# Side-chain swaps in a minibinder against an esterase Ig-like N-terminal domain-containing protein

The target was an esterase Ig-like N-terminal domain-containing protein from Eubacteriales.

Target sequence: MTPQEPQKSVLETQTASTESEREINKENTPSETPPSTEETETPTTTSQKVSFDLHAHVFDYGEAIDQVQIDLTSVLGDQTIASDALSADMFQVSATATDPYNSHAVLYEDVARTVTGVSVENGIVTLDLACLYNGQGQSTLNYSMEAGRNLSAGIAYDITLTKDISLSDGTVLDKDVLVFNQNEIVNEETAAFTPGQSDGLNYQLYIPENSGDGEKHPLIIWFHGGG

Starting binder: DDDNYEVIDVKYKDNEVTIILRNLDTGEEETVIITIEAESGTIVVVIDLGSDHDLVVIINPDKGKVIVYDTKSGKAITVKKEN

Predicted complex (target, then binder):
Amino acid sequence: MTPQEPQKSVLETQTASTESEREINKENTPSETPPSTEETETPTTTSQKVSFDLHAHVFDYGEAIDQVQIDLTSVLGDQTIASDALSADMFQVSATATDPYNSHAVLYEDVARTVTGVSVENGIVTLDLACLYNGQGQSTLNYSMEAGRNLSAGIAYDITLTKDISLSDGTVLDKDVLVFNQNEIVNEETAAFTPGQSDGLNYQLYIPENSGDGEKHPLIIWFHGGG
Amino acid sequence: DDDNYEVIDVKYKDNEVTIILRNLDTGEEETVIITIEAESGTIVVVIDLGSDHDLVVIINPDKGKVIVYDTKSGKAITVKKEN
């Protein structure tokens, strides 16, 4: 019973007219407006784009995104973020995921992730995200009944600020001007990695084969090839 | 067949989403315009760029929001509707 639907079309659809209208013509002759004085510089509304990376670690219940790193260096110039300018509640983080194995159908949309910690170092803001057994919006994977295992999902995060970011000189980064673009998902192998051991060329992808219907949570551990 | 495009801008204004793509091999830019007829619900438009490279455009008119997700790079751009 799942309709699939991404609609794979690029089209320009012209709607024909809407034809039900009644017009009541009252004359309204708007005279001109007075000239307004252009004051200035307004905000160009030019957005300031910054990028963020999603960091995923492997937990007992699967790979999950537990951290966001926002690179503010491009917008800080020679300023730093003021002490105590950041708090977890000023960052709204939401997750949307799609299933590339089902025509990019939406798996979930705008699921809020809870920010449990915020830190900054060298212009990089790190948000810690709560990860829980059964936590929504955290997984990089989606279980496929057809394959009998978890497969990668398309993951898109959105970050919105609830207040401006104060800088060391007393000015602010305006929350309505900053635009946060997702750059990449970084898999942090060290969360599943035994401390003191560096085995980077031995990583491989574990895909437990479970084609019966008994097991529903295969564990996938990403390994890098030797190349 | 195998086009190497990257999204360089996304704009959502009125009932249109405009996506500007740059071909990284030639430097040429292409513009895609999606006209939104629905006022609610989630709309997904898939733009096929070749070679398992899709742009997944997720539009929510109620929220005035569009996400453009690039399946090859893993990048995503989220834009709010301008008033």

Every structure and outcome described here was computed, and none was measured experimentally.

## E37H

The binder loop swap E37H scored below the starting sequence. Glutamate had grazed the target's T15, and histidine, in a shifted pose, grazed T13 instead. Such marginal contacts did not explain the loss.

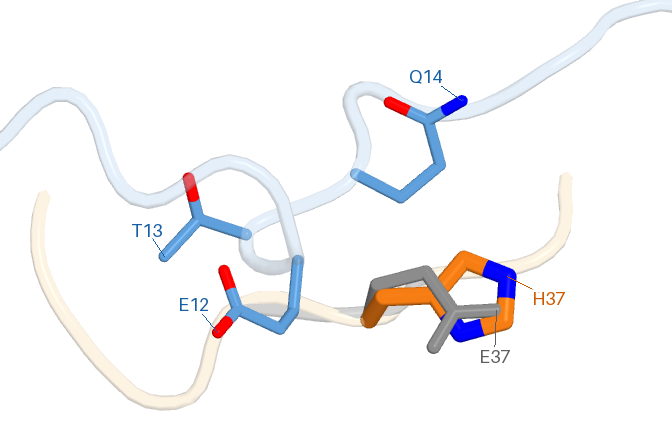
E37H near target E12, T13 and Q14, with the old binder overlaid on the new pose (old side chain gray, new orange, target residues blue). These views use one predicted model apiece and draw its polar contacts as dashes; the discussion ignores those that don't recur across predictions.

## K65E

Predicted binding was far weaker with K65E, in the binder's strand 6. Lysine had formed salt bridges with the target's D110 and D158, whereas the glutamate variant could not be placed reliably. A carboxylate facing those aspartates probably turned attraction into repulsion.

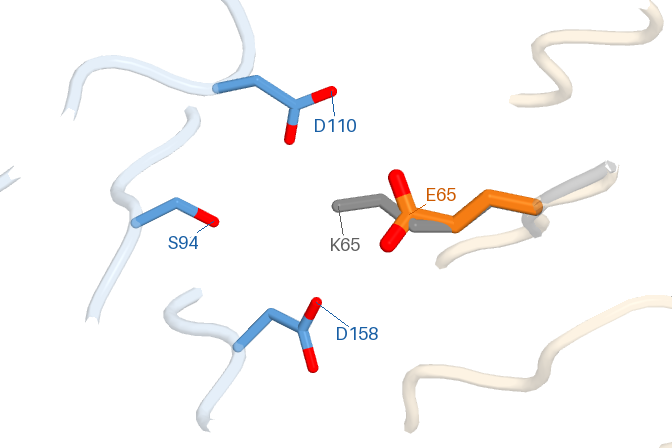
K65E laid onto the earlier pose, with target S94, D110 and D158.

## A76N

The calculation strongly disfavored A76N in strand 7. Alanine had nestled against target A156 and Q182 while its backbone hydrogen-bonded to that of Q182. No convincing complex emerged with asparagine, perhaps because the larger, polar side chain could not fit where the backbones met.

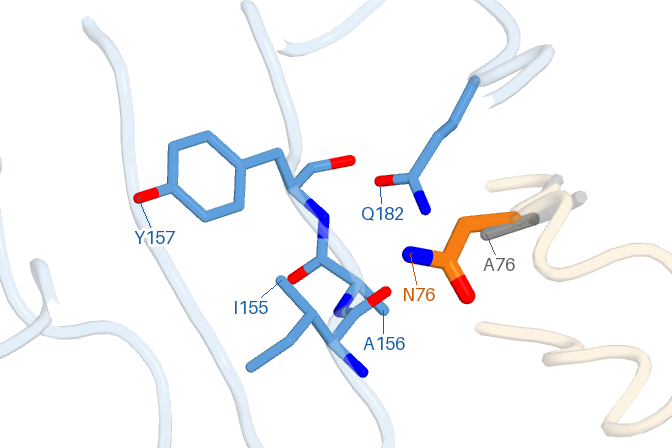
A76N laid onto the earlier pose, with target I155, A156, Y157 and Q182.

## I43T

I43T, in strand 4, was predicted to be helpful and became the parent sequence. Isoleucine had made no consistent contact, while the smaller, more polar threonine brushed target L205 and Y206. The binder also docked differently, which may have mattered more than that light touch.

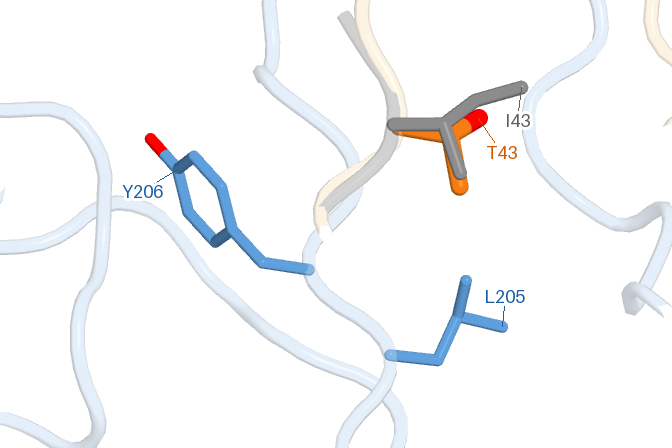
I43T with target L205 and Y206, the old binder overlaid on the new pose.

## I58M

In strand 5, I58M scored below the parent sequence. Both side chains lay against the target's T98, though in different poses. The branched isoleucine may have suited the strand and the small threonine surface better than a long, flexible methionine.

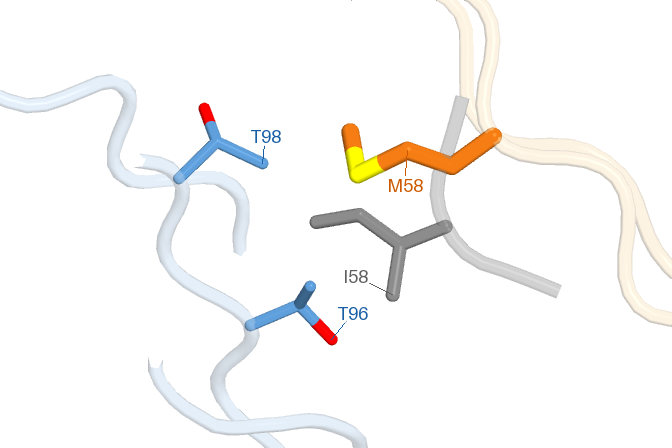
I58M beside target T96 and T98.

## T43I and E82D

Reverting to isoleucine with T43I, together with E82D in the C-terminal loop, weakened predicted binding. The pose changed and the faint contact with target L205 and Y206 disappeared, while neither acid at binder position 82 engaged the target consistently. This agreed with the earlier preference for threonine, though E82D could have contributed.

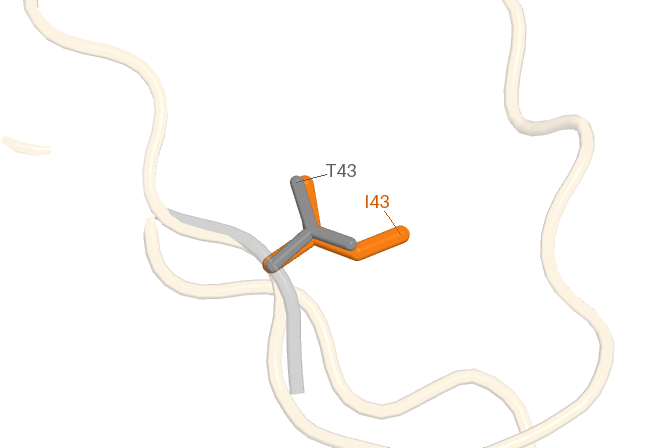
T43I with the old binder overlaid on the new pose, and no target residue near enough to draw.

## A38D

The loop swap A38D was predicted to be harmless, and the parent sequence stayed. With a shift in pose, aspartate rested against target K216, which alanine had only skimmed. The charges were complementary, but no salt bridge appeared.

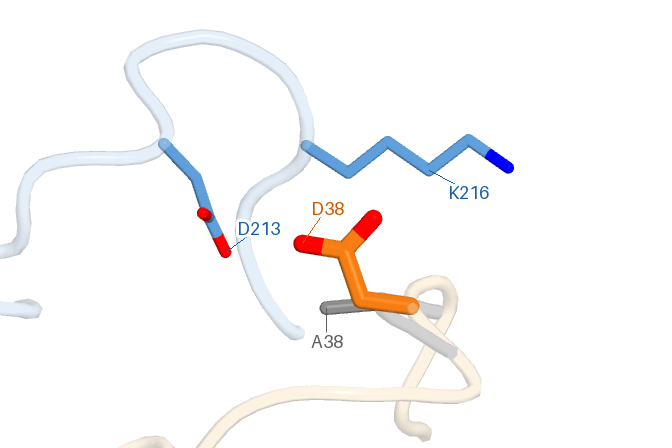
A38D near target D213 and K216.

## E29V and I77V

E29V in strand 3 and I77V in strand 7 together scored level with the parent sequence and were not kept. The pose shifted, and binder position 29 went from brushing target G225 and G226 to a main-chain hydrogen bond with G225, for no net benefit. Position 77 grazed target N181 with either side chain.

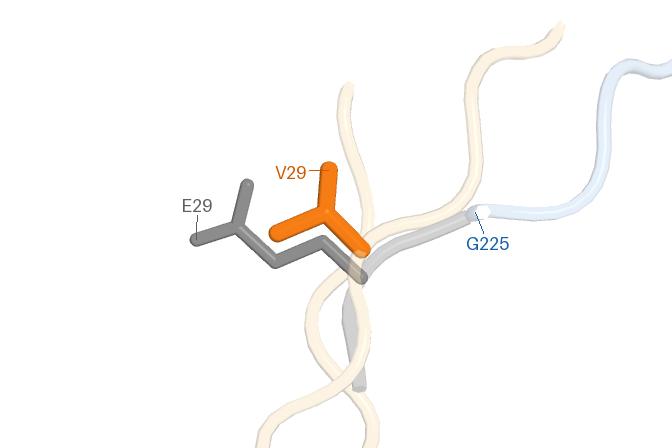
E29V beside target G225.

## V56I and K75N

The pairing of V56I in strand 5 with K75N in strand 7 was disfavored by the calculation. Position 56 still leaned on target H104, and position 75 kept its contact with target N183 while adding a main-chain hydrogen bond to it. In the shifted pose, binder V44 also reached H104, and binder Y69 hydrogen-bonded to the backbone of target A153. These gains left the decline unexplained, and neither swap could be singled out.

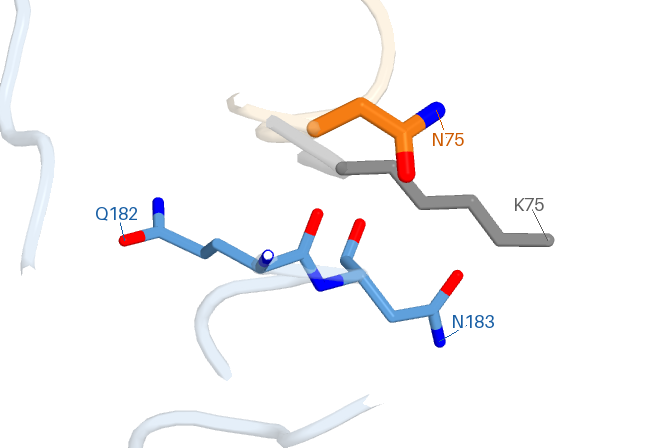
K75N with target Q182 and N183.

## N60K

N60K, in strand 5, was predicted to be very harmful. Asparagine had hydrogen-bonded to target E109, whereas lysine reached target S94 and formed salt bridges with D110 and D158.

As the pose shifted, binder T42 traded its hydrogen bond to E109 for one to D110, and binder T43 and D54 settled against target P218 and H104, respectively. Meanwhile, binder V56 came off H104 and I58 came off target T98. The lysine seemingly pulled the binder out of register to reach aspartates that K65 already served.

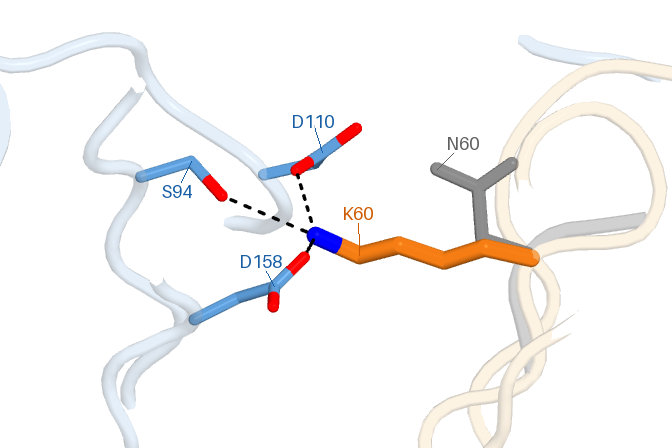
N60K with target S94, D110 and D158, the old binder overlaid on the new pose.

## T31S

Predicted binding was essentially unchanged by T31S in strand 3, which was not retained. Threonine had lain against target F223 and shared a main-chain hydrogen bond with it. Serine held no lasting contact, and in the shifted pose binder K63 stopped packing against target D110. Those interactions evidently counted for little.

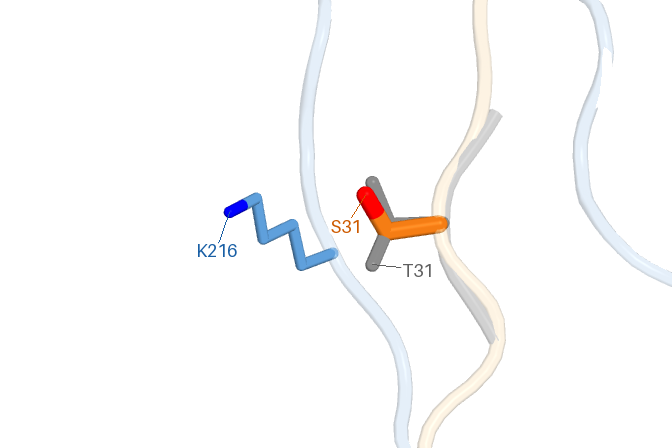
T31S with target K216, the old binder overlaid on the new pose.

## A38G and K75E

The calculation was indifferent to the loop swap A38G combined with K75E in strand 7, so the parent sequence stood. Glycine skimmed target K216 as alanine had, and glutamate replaced lysine against target N183. Elsewhere, binder L49 met target L201 and binder S51 hydrogen-bonded to the backbone of target Q197. Charge reversal was probably tolerable at position 75 because its partner was neutral, unlike the aspartates facing K65.

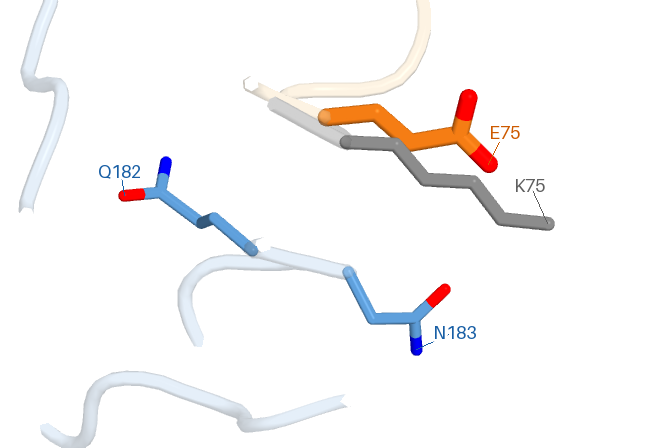
K75E beside target Q182 and N183.

## T42L and V44P

T42L in a loop and V44P in strand 4 scored about even with the parent sequence and went no further. Leucine could not keep threonine's hydrogen bond to target E109 and only grazed it and V106. Proline, which lacks an amide hydrogen, lost valine's packing and backbone bond with target Y206 and lay against V106 instead. The pose shifted, and binder I58 and K63 lost their packing against target T98 and D110, respectively. Why all this cost so little was unclear.

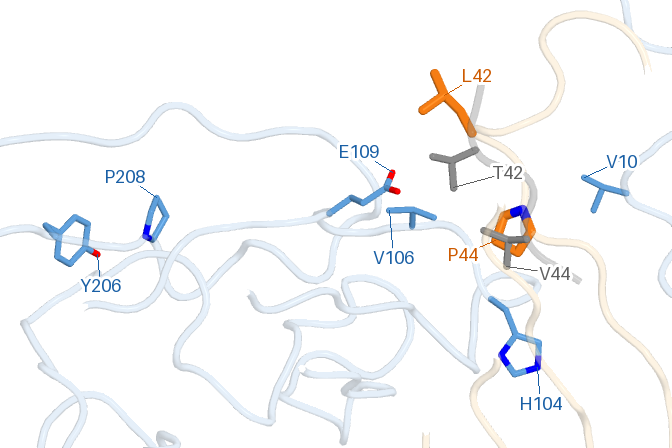
T42L and V44P amid target V10, H104, V106, E109, Y206 and P208.

## I47V and K80R

Predicted binding was stronger with I47V in strand 4 and K80R in strand 7, and both entered the parent sequence. Valine gave up isoleucine's glancing contacts with target L201, N202 and W222. Lysine had only brushed target D158 and T160, but arginine formed a salt bridge with D158, plausibly helped by its long reach and broad guanidinium group. Binder D9 also gained a salt bridge with target K49. These ion pairs offered a likely explanation, although neither swap was tested alone.

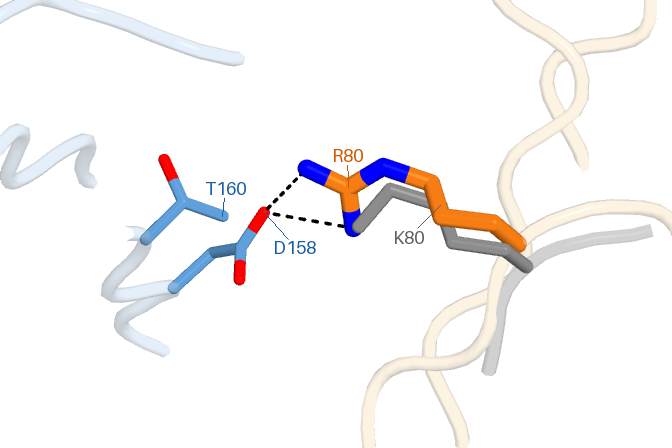
K80R with target D158 and T160.

## Y69G

Y69G, in strand 6, scored below the updated parent sequence. The tyrosine had covered target G154 and I155, whereas glycine made no steady contact and the pose shifted. Losing the ring presumably cost packing, and glycine may also have loosened the strand.

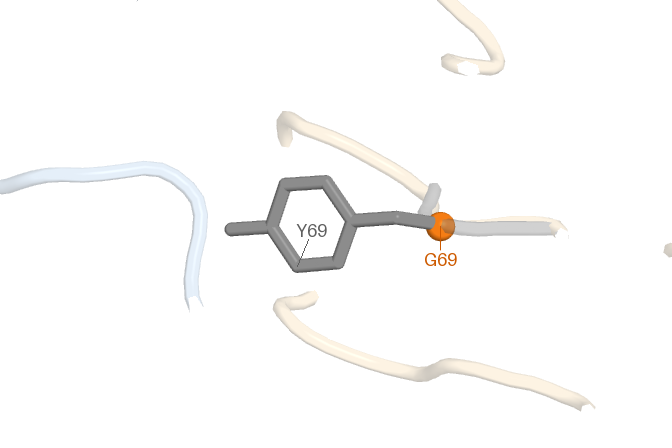
Y69G with the old binder overlaid on the new pose, and no target residue within drawing range.

## V56L and I67Y

V56L in strand 5 with I67Y in strand 6 was heavily disfavored by the calculation. Leucine stayed against target H104, as valine had. Tyrosine kept isoleucine's contact with target T96, reached A156 and hydrogen-bonded to T96 and D110, but the binder adopted a different pose. Extra bulk may have disturbed a close fit between the sheets, though either swap could have been responsible.

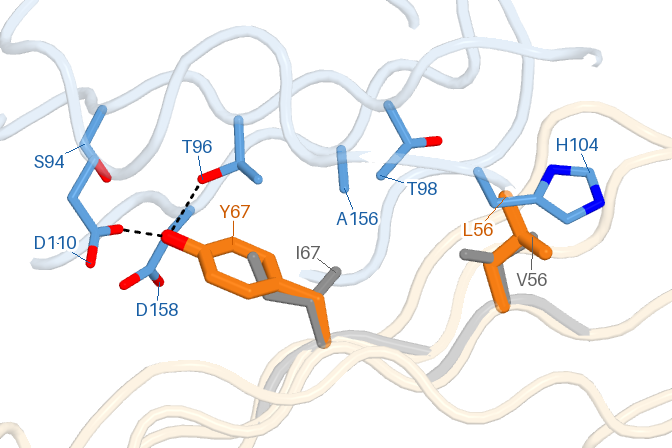
V56L and I67Y with target S94, T96, T98, H104, D110, A156 and D158, the old binder overlaid on the new pose.

## What the predictions favored

The best design carried I43T, I47V and K80R. It scored far above the start, with a confidently modelled interface.

Final binder: DDDNYEVIDVKYKDNEVTIILRNLDTGEEETVIITIEAESGTTVVVVDLGSDHDLVVIINPDKGKVIVYDTKSGKAITVRKEN

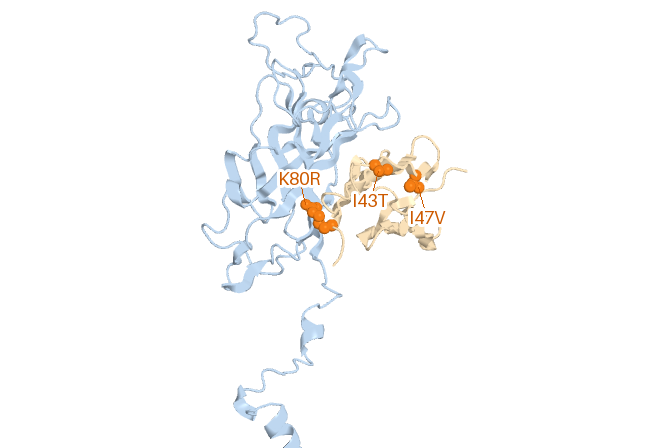
The whole final complex, with the target pale blue, the binder pale orange and the changed side chains as orange spheres.

The predictions favored positive charge facing the target's D110 and D158, supplied by binder K63, K65 and R80, with K65 especially intolerant of reversal. Binder D9 complemented target K49. Target E109 was served by the neutral hydrogen bonds of binder T42 and N60, of which T42 appeared the more replaceable.

Packing rested on compact, branched binder side chains: V46 and V56 against target H104, which also hydrogen-bonded to binder D54, I58 against target T98, and I67 against target T96. An aromatic ring at binder position 69 suited target G154 and I155. In strand 7, binder G74 and A76 hydrogen-bonded to target Q182 and T78 lay against target D158, with a small side chain preferred at 76 and more latitude at 75. Threonine was favored over isoleucine at binder position 43, without a clear contact to explain it.

The calculations argued against an acid at binder position 65, lysine at 60, asparagine at 76, methionine at 58 and glycine at 69, and less directly against added bulk at 56 and 67. New hydrogen bonds or salt bridges were no assurance of stronger predicted binding when the binder had to move to make them.